Design review: a nanobody against Candidatus Tachikawaea gelatinosa 2-C-methyl-D-erythritol 2,4-cyclodiphosphate synthase

The target is 2-C-methyl-D-erythritol 2,4-cyclodiphosphate synthase from Candidatus Tachikawaea gelatinosa, an enzyme of the pathway that makes isoprenoid precursors. The sequence used may be one domain of it. The binder is a nanobody of 115 residues. Both chains are numbered sequentially from their first residue, so the nanobody numbers do not follow an antibody scheme.

Target sequence: MIRIGHGIDVHRLSKNKKLILGGVLVPFSKGCVAHSDGDVVLHSLMDALLGAASIGDIGTIFPNTNPIYKNINSRILLKIVFEKIKKIEFFVGNIDITILLERPKLRNYISKMCMNISEDLSCDIKKINIKATTTEELGFIGREEGIFCETNVLIFDKKYFKKK

Starting nanobody sequence: QVQLQESGGGLVQAGGSLRLSCAVSGITINAPPMYWYRQAPGKQRELVAIITEDGTKFYADSAKGRFTISRDNTKNTVYLQMDNLKPEDTAVYYCNAYIKKKVYWGQGTQVTVSS

Modelled complex:
């Protein structure tokens, strides 16, 4: 069985906050306003994986009313989601991530984001793609008021690629 | 009303094993998410292991491969099996639960691993 998943996450940008994307601290004057570390990349990825597995969304699995998840490193949450995927005997196929952000430029950080995701999901890095784009100074992205991330994933039943 | 009681700590030589227990009393629970933390002297409290409502388990890197979290719903008890213990595992171990939007902590149990 092959399943698709799709996830979206949006956060407000504010001064004097850290910008953490894909587990990477990106130097910038603004960062995400969130109860967690605000990692919009990992959050959209988790929603995509949970959607593909039909086991809910990040807010249901990790409610913000549970203080244990306050300021938690999103890579820990991602690893928990991966364990849930393994428990239903699926593996990750490929991952395609799009980040809408006016500034800063993300080129120098994308490779490390892919490495972090590859490690956390035990997934070949060649199966992970991350793209960044602006909105040409239009809307809340162009005004640097927020950041948007969208993730698509495939997951596969382990029996789909039988050995022997 | 809801109370968590850790037990099973003690002194053990390096390479040895201990099993910690966390008994939950005061409410019948539907397998709430449960957590093990530890705090060594002079260090910050750190997450050791998680067991979620559906039984999904997570281990911190320092515990992976040596520690096993498990749950017995008939006894309302969560366990932490600790094998191949090292002196750096010396800490007070705490269990924690999230029940009906509230967080509960146990009082902790001391684990001391001698060289």
């Amino acid at each position: 069985m092959i399943r698709i998943g799709h996830g979206i996450d949006v956060h407000r940008l504010s001064k004097n906050k850290k910008l953490i994307l894909g587990g990477v601290l990106v130097p910038f004057s603004k960062g995400c306003v969130a109860h967690s570390d605000g990692d919009v990349v990992l959050h959209s990825l988790m929603d995509a994986l949970l959607g593909a597995a039909s086991i809910g969304d990040i807010g249901t699995i990790f409610p913000n009313t549970n203080p244990i998840y306050k300021n938690i490193n999103s890579r820990i949450l991602l690893k928990i989601v991966f364990e849930k995927i393994k428990k239903i005997e699926f593996f990750v196929g490929n991952i395609d991530i799009t980040i809408l952000l006016e500034r800063p430029k993300l080129r120098n950080y994308i490779s490390k984001m892919c490495m972090n995701i590859s490690e956390d999901l035990s997934c070949d890095i060649k199966k992970i793609n991350i793209k960044a784009t602006t909105t040409e100074e239009l809307g809340f992205i162009g005004r640097e008021e927020g950041i948007f991330c969208e993730t698509n994933v495939l997951i596969f039943d382990k029996k789909y690629f039988k050995k022997k | 009303q809801v109370q968590l009681q850790e037990s099973g700590g003690g002194l053990v030589q390096a390479g040895g094993s201990l099993r910690l227990s966390c008994a939950v009393s005061g409410i019948t629970i539907n397998a709430p998410p449960m957590y093990w933390y530890r705090q060594a002297p002079g260090k910050q409290r750190e997450l050791v292991a998680i067991i979620t409502e559906d039984g999904t388990k997570f281990y911190a890197d320092s515990a992976k491969g040596r520690f096993t979290i498990s749950r017995d719903n008939t006894k309302n008890t969560v366990y932490l099996q600790m094998d191949n213990l090292k002196p750096e595992d010396t800490a007070v171990y705490y269990c924690n639960a999230y029940i009906k939007k509230k967080v509960y902590w146990g009082q902790g149990t001391q684990v001391t691993v001698s060289s």

The site on the target combined a loop stretch, T65 and N66, with helical residues P67, I68 and Y69, the nearby loop residue I72, and a helical face running through I76, K79, I80, E83, K84 and K87. It therefore offered a greasy patch beside a strongly charged one. In the starting model, binder Y35 (CDR1) hydrogen-bonded to target N66 and Y69 and lay against I68. In CDR2, D54 formed a salt bridge with K84 and a backbone hydrogen bond to K87, T56 rested on E83 and K84, and F58 sat among I76, K79 and I80. In CDR3, N96 met I68, Y98 hydrogen-bonded to T65 and covered P63, T65 and N66, and V103 touched P67.

Structures and outcomes alike were computed: every change in binding described here is a prediction, and none was measured.

1. The first mutant carried two substitutions in the starting design, Y35F in CDR1 and N96L in CDR3. On this binder, they were predicted to make it bind the target much more loosely. Y35 had hydrogen-bonded to target N66 and Y69 and lain against I68, which N96 also touched. The mutant had no reliable modelled placement, so its new contacts cannot be read. Swapping polar asparagine for greasy leucine may have contributed, but the pair does not separate the two effects. The starting design remained the best design so far.

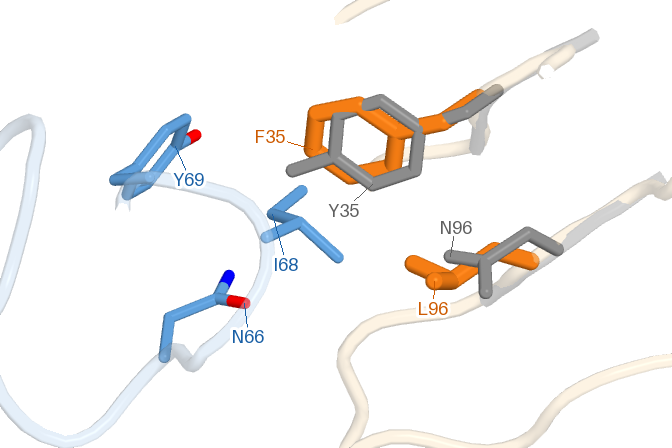
Y35F and N96L in close-up, with the old side chains gray, the new ones orange, and target residues N66, I68 and Y69 blue. The close-ups each come from a single predicted structure, whose polar contacts are dashed; only those that persist from model to model count as bonds in the text.

2. The second mutant combined K101R and V103L, both in CDR3. Together they left the binder's predicted hold on the target tighter than that of the starting design. V103 had rested on target P67; L103 reached both P67 and I68. K101 had no steady contact, while R101 brushed T65. Leucine's larger greasy side chain probably suited this patch, though the arginine's share is unknown. This mutant became the best design so far.

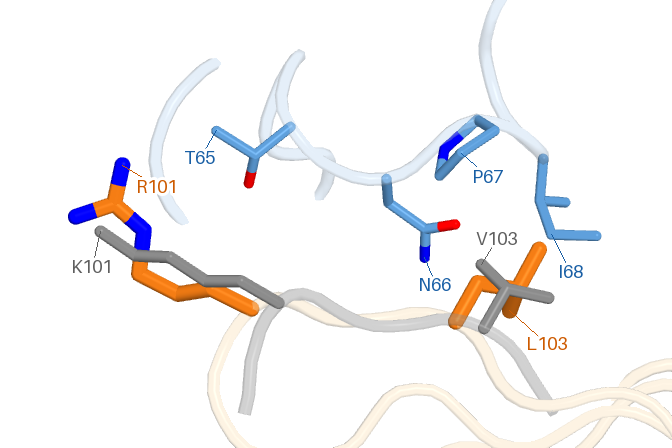
V103L and K101R in close-up, shown with target residues T65, N66, P67 and I68.

3. Two changes were made next, Y35H in CDR1 and K57E in CDR2. The predicted outcome for binding was a large decline. H35 kept contact with target I68 but lost tyrosine's hydrogen bonds to N66 and Y69, while N96 gained contact with I68. Residue 57 only grazed E83 before and after. One likely problem was charge, since K57E set a second acid beside that glutamate, but the two substitutions were not tested apart. The best design so far was kept.

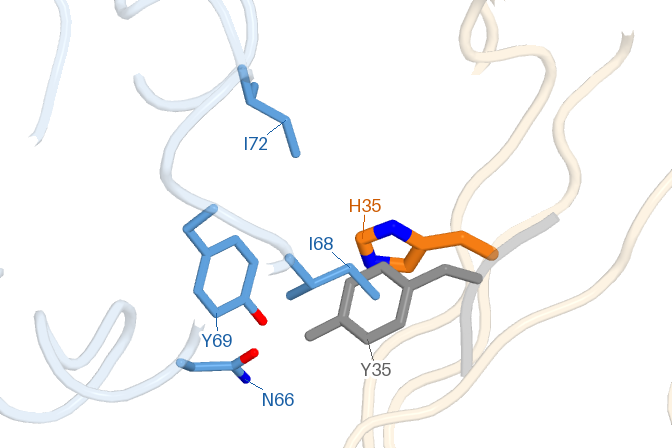
Y35H in close-up, shown with target residues N66, I68, Y69 and I72.

4. The next mutant paired Y35M in CDR1 with T56W in CDR2. It was predicted to bind the target far more loosely than the best design so far. Y35 had bonded to target N66 and Y69 and touched I68, and T56 had rested on E83 and K84. No dependable pose emerged for the mutant. Tryptophan is much bulkier than threonine and may not have fitted beside E83 and K84, although Y35M could equally have done the damage. Neither substitution was carried forward.

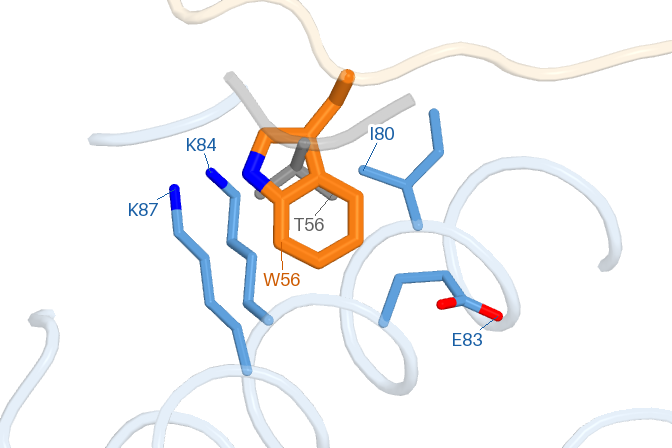
T56W in close-up, shown with target residues I80, E83, K84 and K87.

5. This mutant carried Y35D in CDR1 and Y98S in CDR3. The pair left the predicted hold on the target looser than that of the best design so far. The binder shifted in the model. D35 still met target I68 but lost the bonds to N66 and Y69; S98 bonded to N66 and touched I68, giving up tyrosine's contacts with P63 and T65. Elsewhere, Y37 lost I68, D54 lost its backbone hydrogen bond to K87, and T56 lost E83. A charged aspartate against greasy I68 is a plausible cause, but not an isolated one. The best design so far stood.

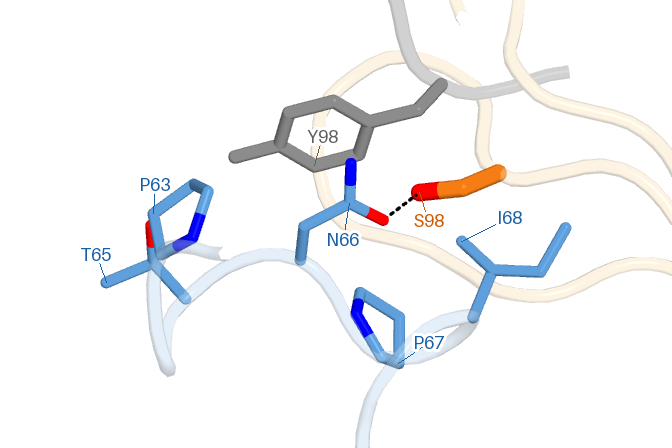
Y98S in close-up, shown with target residues P63, T65, N66, P67 and I68.

6. A single substitution followed in CDR2: K57H. The predicted outcome for binding was a decline, plain but not large. Lysine had come only lightly near target E83, and histidine did the same. The contacts therefore do not explain the result, and the earlier lysine was retained.

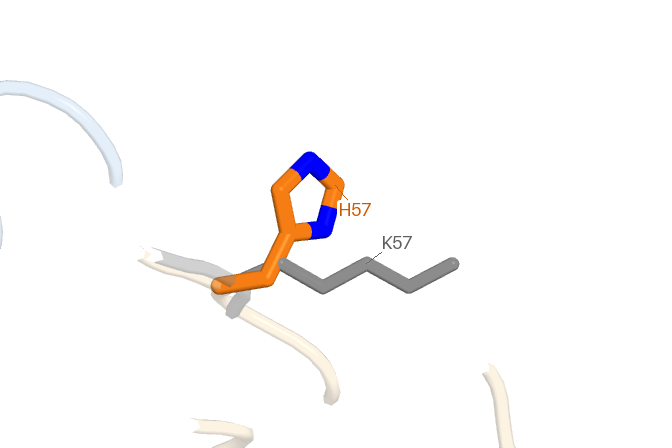
K57H in close-up, with no target residue close enough to be drawn.

7. D54G in CDR2 was tried together with R101H in CDR3. On this binder, the two were predicted to loosen binding greatly. D54 had paired with target K84 through a salt bridge and with K87 through a backbone hydrogen bond; R101 had only brushed T65. The mutant's modelled position could not be trusted. Glycine has no charged side chain to answer K84, which probably hurt, though R101H was not ruled out. The best design so far kept both original residues.

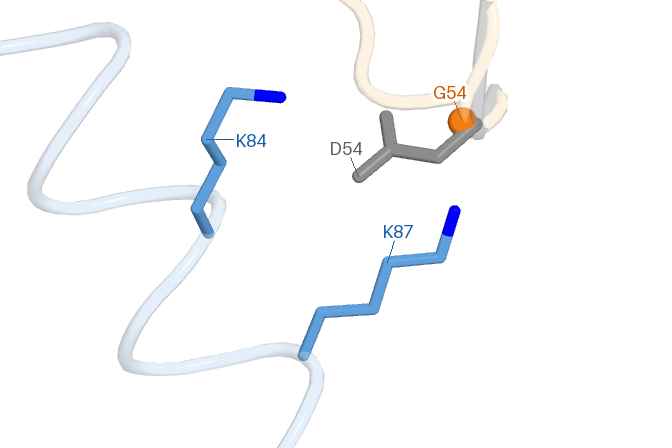
The D54G variant laid onto the earlier design's pose, shown with target residues K84 and K87.

8. Here Y35F in CDR1 came with Y59F in CDR2. The predicted hold on the target became tighter than that of the best design so far. F35 gave up the hydrogen bonds to target N66 and Y69 but lay against I68, Y69 and I72. Residue 59 had no steady contact in either form. Around them, N96 gained I68, Y98 gained P67 and moved its hydrogen bond from T65's side chain to its backbone, and Y37 lost I68. Phenylalanine, lacking the polar hydroxyl, probably matched the greasy surface better, but Y59F shares the credit. Since Y35F recurred here, it is also a less likely sole cause of the first mutant's failure. Both substitutions were carried forward.

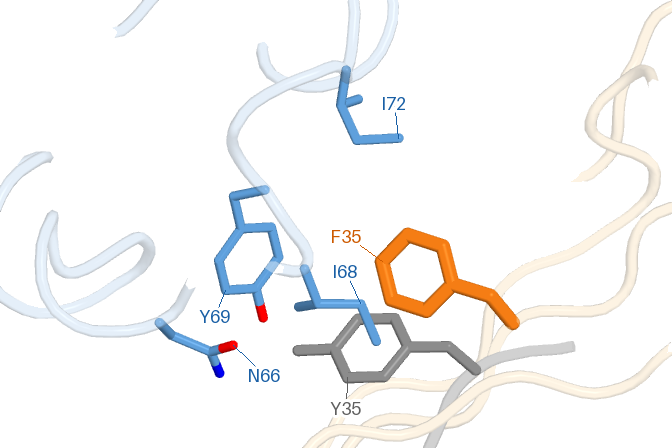
Y35F in close-up, shown with target residues N66, I68, Y69 and I72.

9. The following mutant joined P32Y in CDR1 to T52L in CDR2. The predicted outcome for binding was a large decline. Position 32 had no steady target contact before or after. T52 had lightly met target I80 and K84, and L52 added an equally light touch on Y69. Nothing in these contacts accounts for so large a loss, and the pair alone does not show which substitution mattered. The best design so far was unchanged.

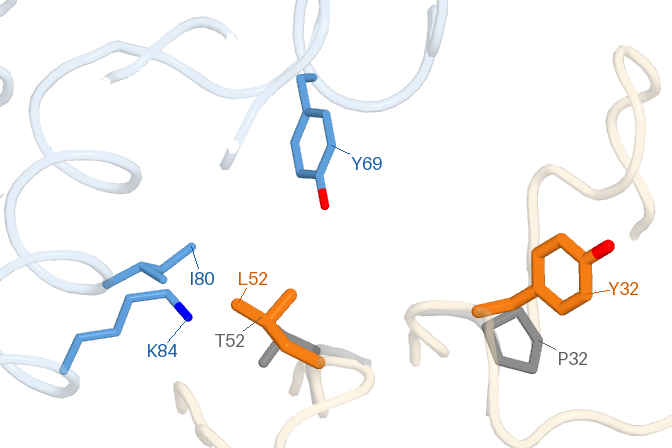
T52L and P32Y in close-up, shown with target residues Y69, I80 and K84.

10. T52L was then made alone in the best design so far. This mutant was predicted to bind the target more tightly. As before, leucine skimmed target Y69, I80 and K84, where threonine had reached only I80 and K84. Its greasier side chain probably suited the neighbouring Y69 and I80, though the contacts were slight. The comparison also points to P32Y as the harmful part of the previous mutant. T52L was carried forward.

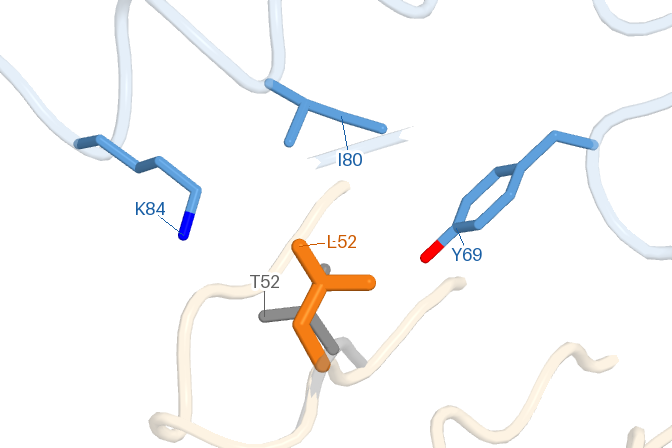
T52L in close-up, shown with target residues Y69, I80 and K84.

11. T56A in CDR2 was paired with R101E in CDR3. They left the predicted hold looser than that of the best design so far. T56 had by now hydrogen-bonded to target K84 as well as resting on it; A56 touched E83 instead. R101 and E101 both lacked a steady contact. D54 moved its salt bridge from K84 to K87 and lost its backbone bond there, while F58 traded I76 for E83 and L47 gained I72. Alanine cannot replace threonine's hydrogen bond, a likely part of the loss, but the pair was not separated. The best design so far was kept.

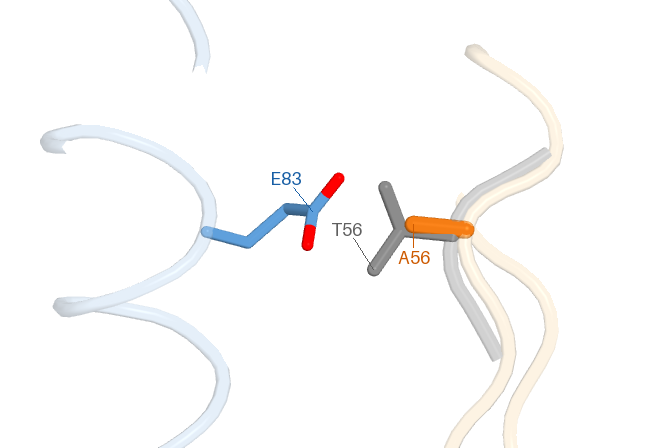
T56A in close-up, with the old binder laid onto the new pose and target residue E83 shown.

12. This mutant changed F35M in CDR1 and Y98H in CDR3. The predicted outcome was a large decline in binding. F35 had covered target I68, Y69 and I72, and Y98 had bonded to T65's backbone while resting on N66 and P67. The model gave no trustworthy arrangement to replace these. Histidine's smaller, more polar ring may have served position 98 poorly, but F35M cannot be excluded. Neither substitution was kept.

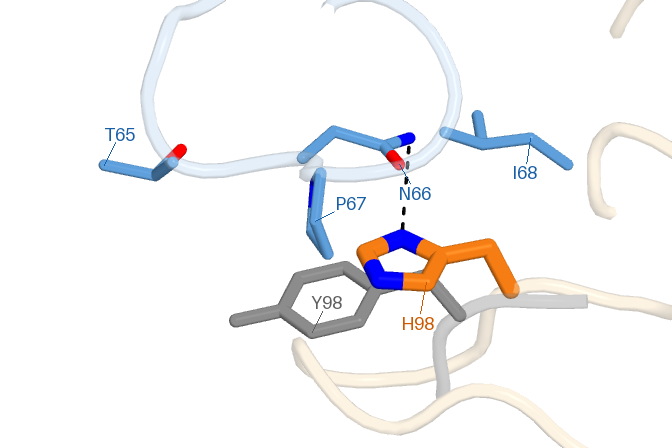
Y98H in close-up, shown with target residues T65, N66, P67 and I68.

13. Two CDR3 neighbours were replaced together, A97M and Y98N. On this binder, they were predicted to weaken the hold on the target severely. N98 stayed against target N66 and P67 and bonded to N66, but lost the bond to T65's backbone. Residue 97 only grazed I68 in either form. Asparagine is smaller than tyrosine and has no aromatic ring, which may explain some of the loss; A97M remains a possible contributor. The best design so far still held.

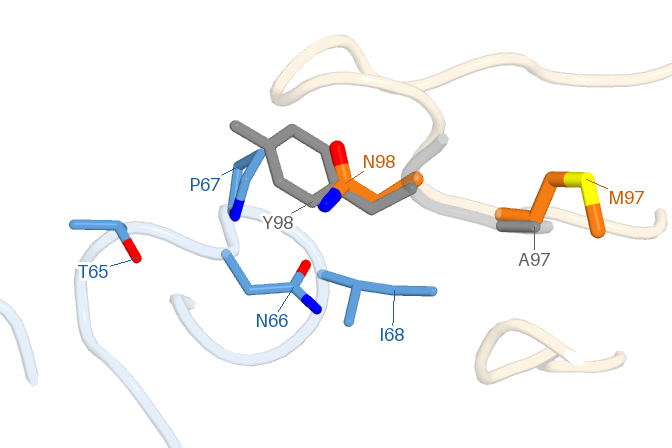
Y98N and A97M in close-up, shown with target residues T65, N66, P67 and I68.

14. The next pair was T56R in CDR2 and N96I in CDR3. It left the predicted hold on the target far looser than that of the best design so far. T56 had bonded to target K84, and N96 had met I68. The mutant's pose was too uncertain to read. An arginine so near K84 and K87 would probably face repulsion from like charge, but N96I was changed at the same time. The original threonine and asparagine stayed.

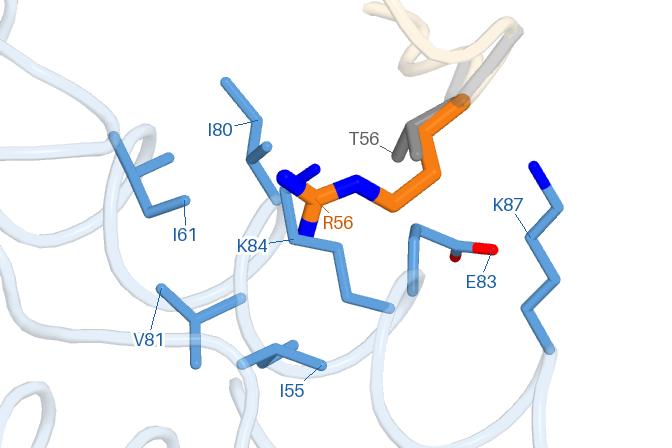
The T56R variant laid onto the earlier design's pose, shown with target residues that include I80, E83, K84 and K87.

15. L52R and K57S, both in CDR2, were tested together. The predicted outcome for binding was again a large decline. L52 had lightly met target Y69, I80 and K84, and K57 had come near E83. The model did not place this mutant with any certainty. Arginine brought positive charge towards K84 in place of a greasy side chain, a likely handicap, though K57S was not tested alone. The best design so far remained in place.

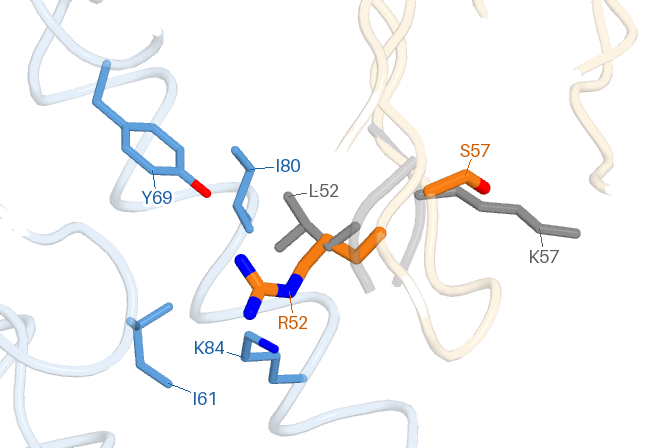
The L52R and K57S variant laid onto the earlier design's pose, shown with target residues I61, Y69, I80 and K84.

16. P33D in CDR1 was combined with K102E in CDR3. This mutant was predicted to bind the target much more loosely. P33 had lightly touched target I68 and Y69; D33 formed a hydrogen bond to Y69. Residue 102 had no steady contact in either form. Y98 gained T65, but N96 lost I68. The new bond evidently did not compensate, perhaps because it came with a charge beside greasy I68. The best design so far was retained.

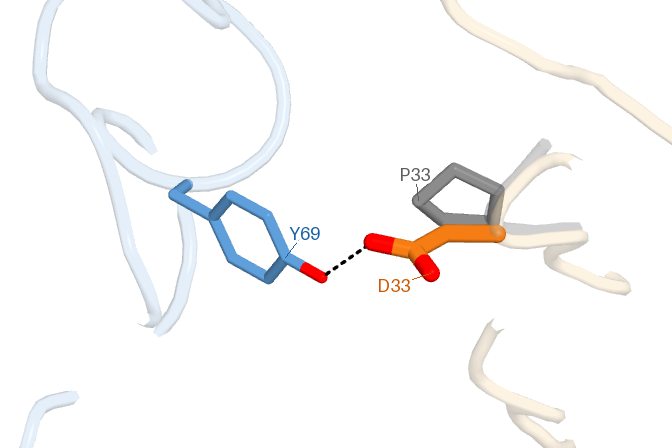
P33D in close-up, shown with target residue Y69.

17. K57N in CDR2 was tested alone. It left the predicted hold about as it was in the best design so far. Asparagine, like lysine, only skimmed target E83. Losing the positive charge had little predicted effect here, so charge loss alone does not explain the decline with K57H. The design carried forward kept K57.

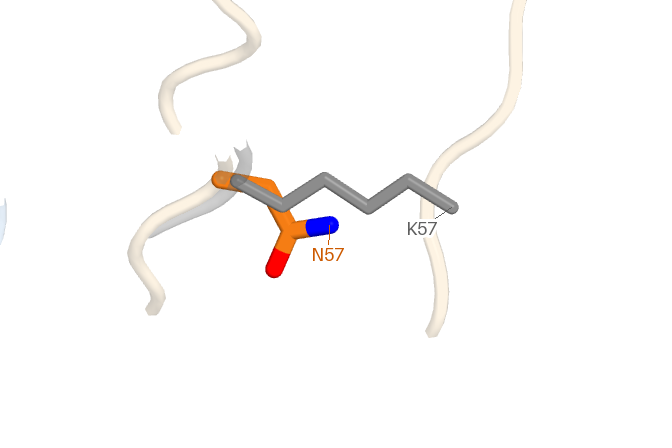
K57N in close-up, with no target residue close enough to be drawn.

18. The last mutant joined F35I in CDR1 to F58W in CDR2. The predicted outcome for binding was essentially no change. I35 kept target I68 but lost Y69 and I72, while W58 held the same I76, K79 and I80 as phenylalanine. L47 exchanged I76 for I72, and I50 and L52 gained I80. These greasy contacts may have offset those lost at position 35, but the effect of each substitution is unknown. The best design so far was not replaced.

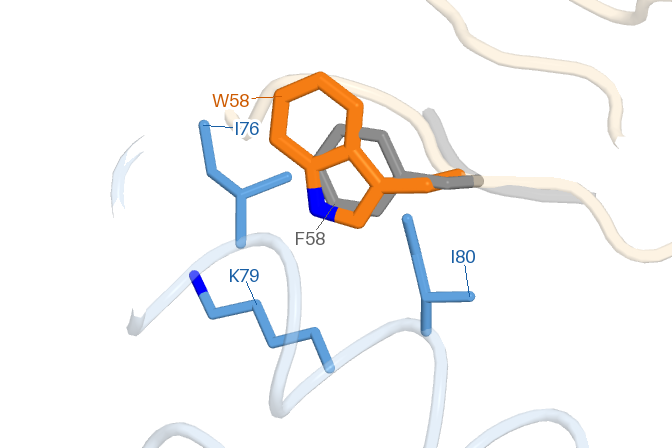
F58W in close-up, shown with target residues I76, K79 and I80.

The overall best was therefore the tenth mutant. It differs from the start by Y35F, T52L, Y59F, K101R and V103L, and its predicted gain over the start was large, with a confidently modelled interface.

Final nanobody sequence: QVQLQESGGGLVQAGGSLRLSCAVSGITINAPPMFWYRQAPGKQRELVAIILEDGTKFFADSAKGRFTISRDNTKNTVYLQMDNLKPEDTAVYYCNAYIKRKLYWGQGTQVTVSS

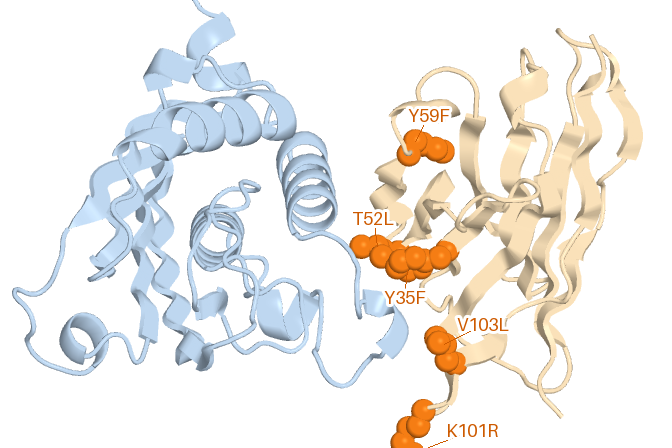
The whole final complex, with the target pale blue, the binder pale orange, and the side chains that differ from the start as orange spheres.

What this target wants from a binder, as far as the predictions go, is a greasy centre flanked by an acid and a tyrosine. At position 35, they favor phenylalanine against target I68, Y69 and I72. Isoleucine was tolerated alongside F58W, whereas the mutants with histidine, aspartate or methionine there all declined, each with a second substitution. Leucine at 103 suits P67 and I68, and leucine at 52 suits the edge near Y69 and I80; the latter is the only gain traced to a single substitution. Position 58 needs a large aromatic side chain over I76, K79 and I80, and tryptophan appeared acceptable there.

The lysines call for different chemistry. The predictions favor keeping D54 to pair with K84 and bond to K87, and keeping T56, small and able to hydrogen-bond to K84. Alanine, tryptophan and arginine at 56 all came with losses. At the other edge, Y98 should stay, since its ring rests on N66 and P67 and its side chain bonds to T65's backbone; serine, histidine and asparagine all appeared in weaker mutants. N96 is also best left alone, as both greasy replacements accompanied large losses.

The main things to avoid are added positive charge near K84 and K87, acids beside I68 or E83, and tyrosine at position 32. Position 57 tolerates asparagine but not, by prediction, histidine. One feature remains untested: binder D61 lies near target E119, a pairing of like charges that a neutral side chain might relieve.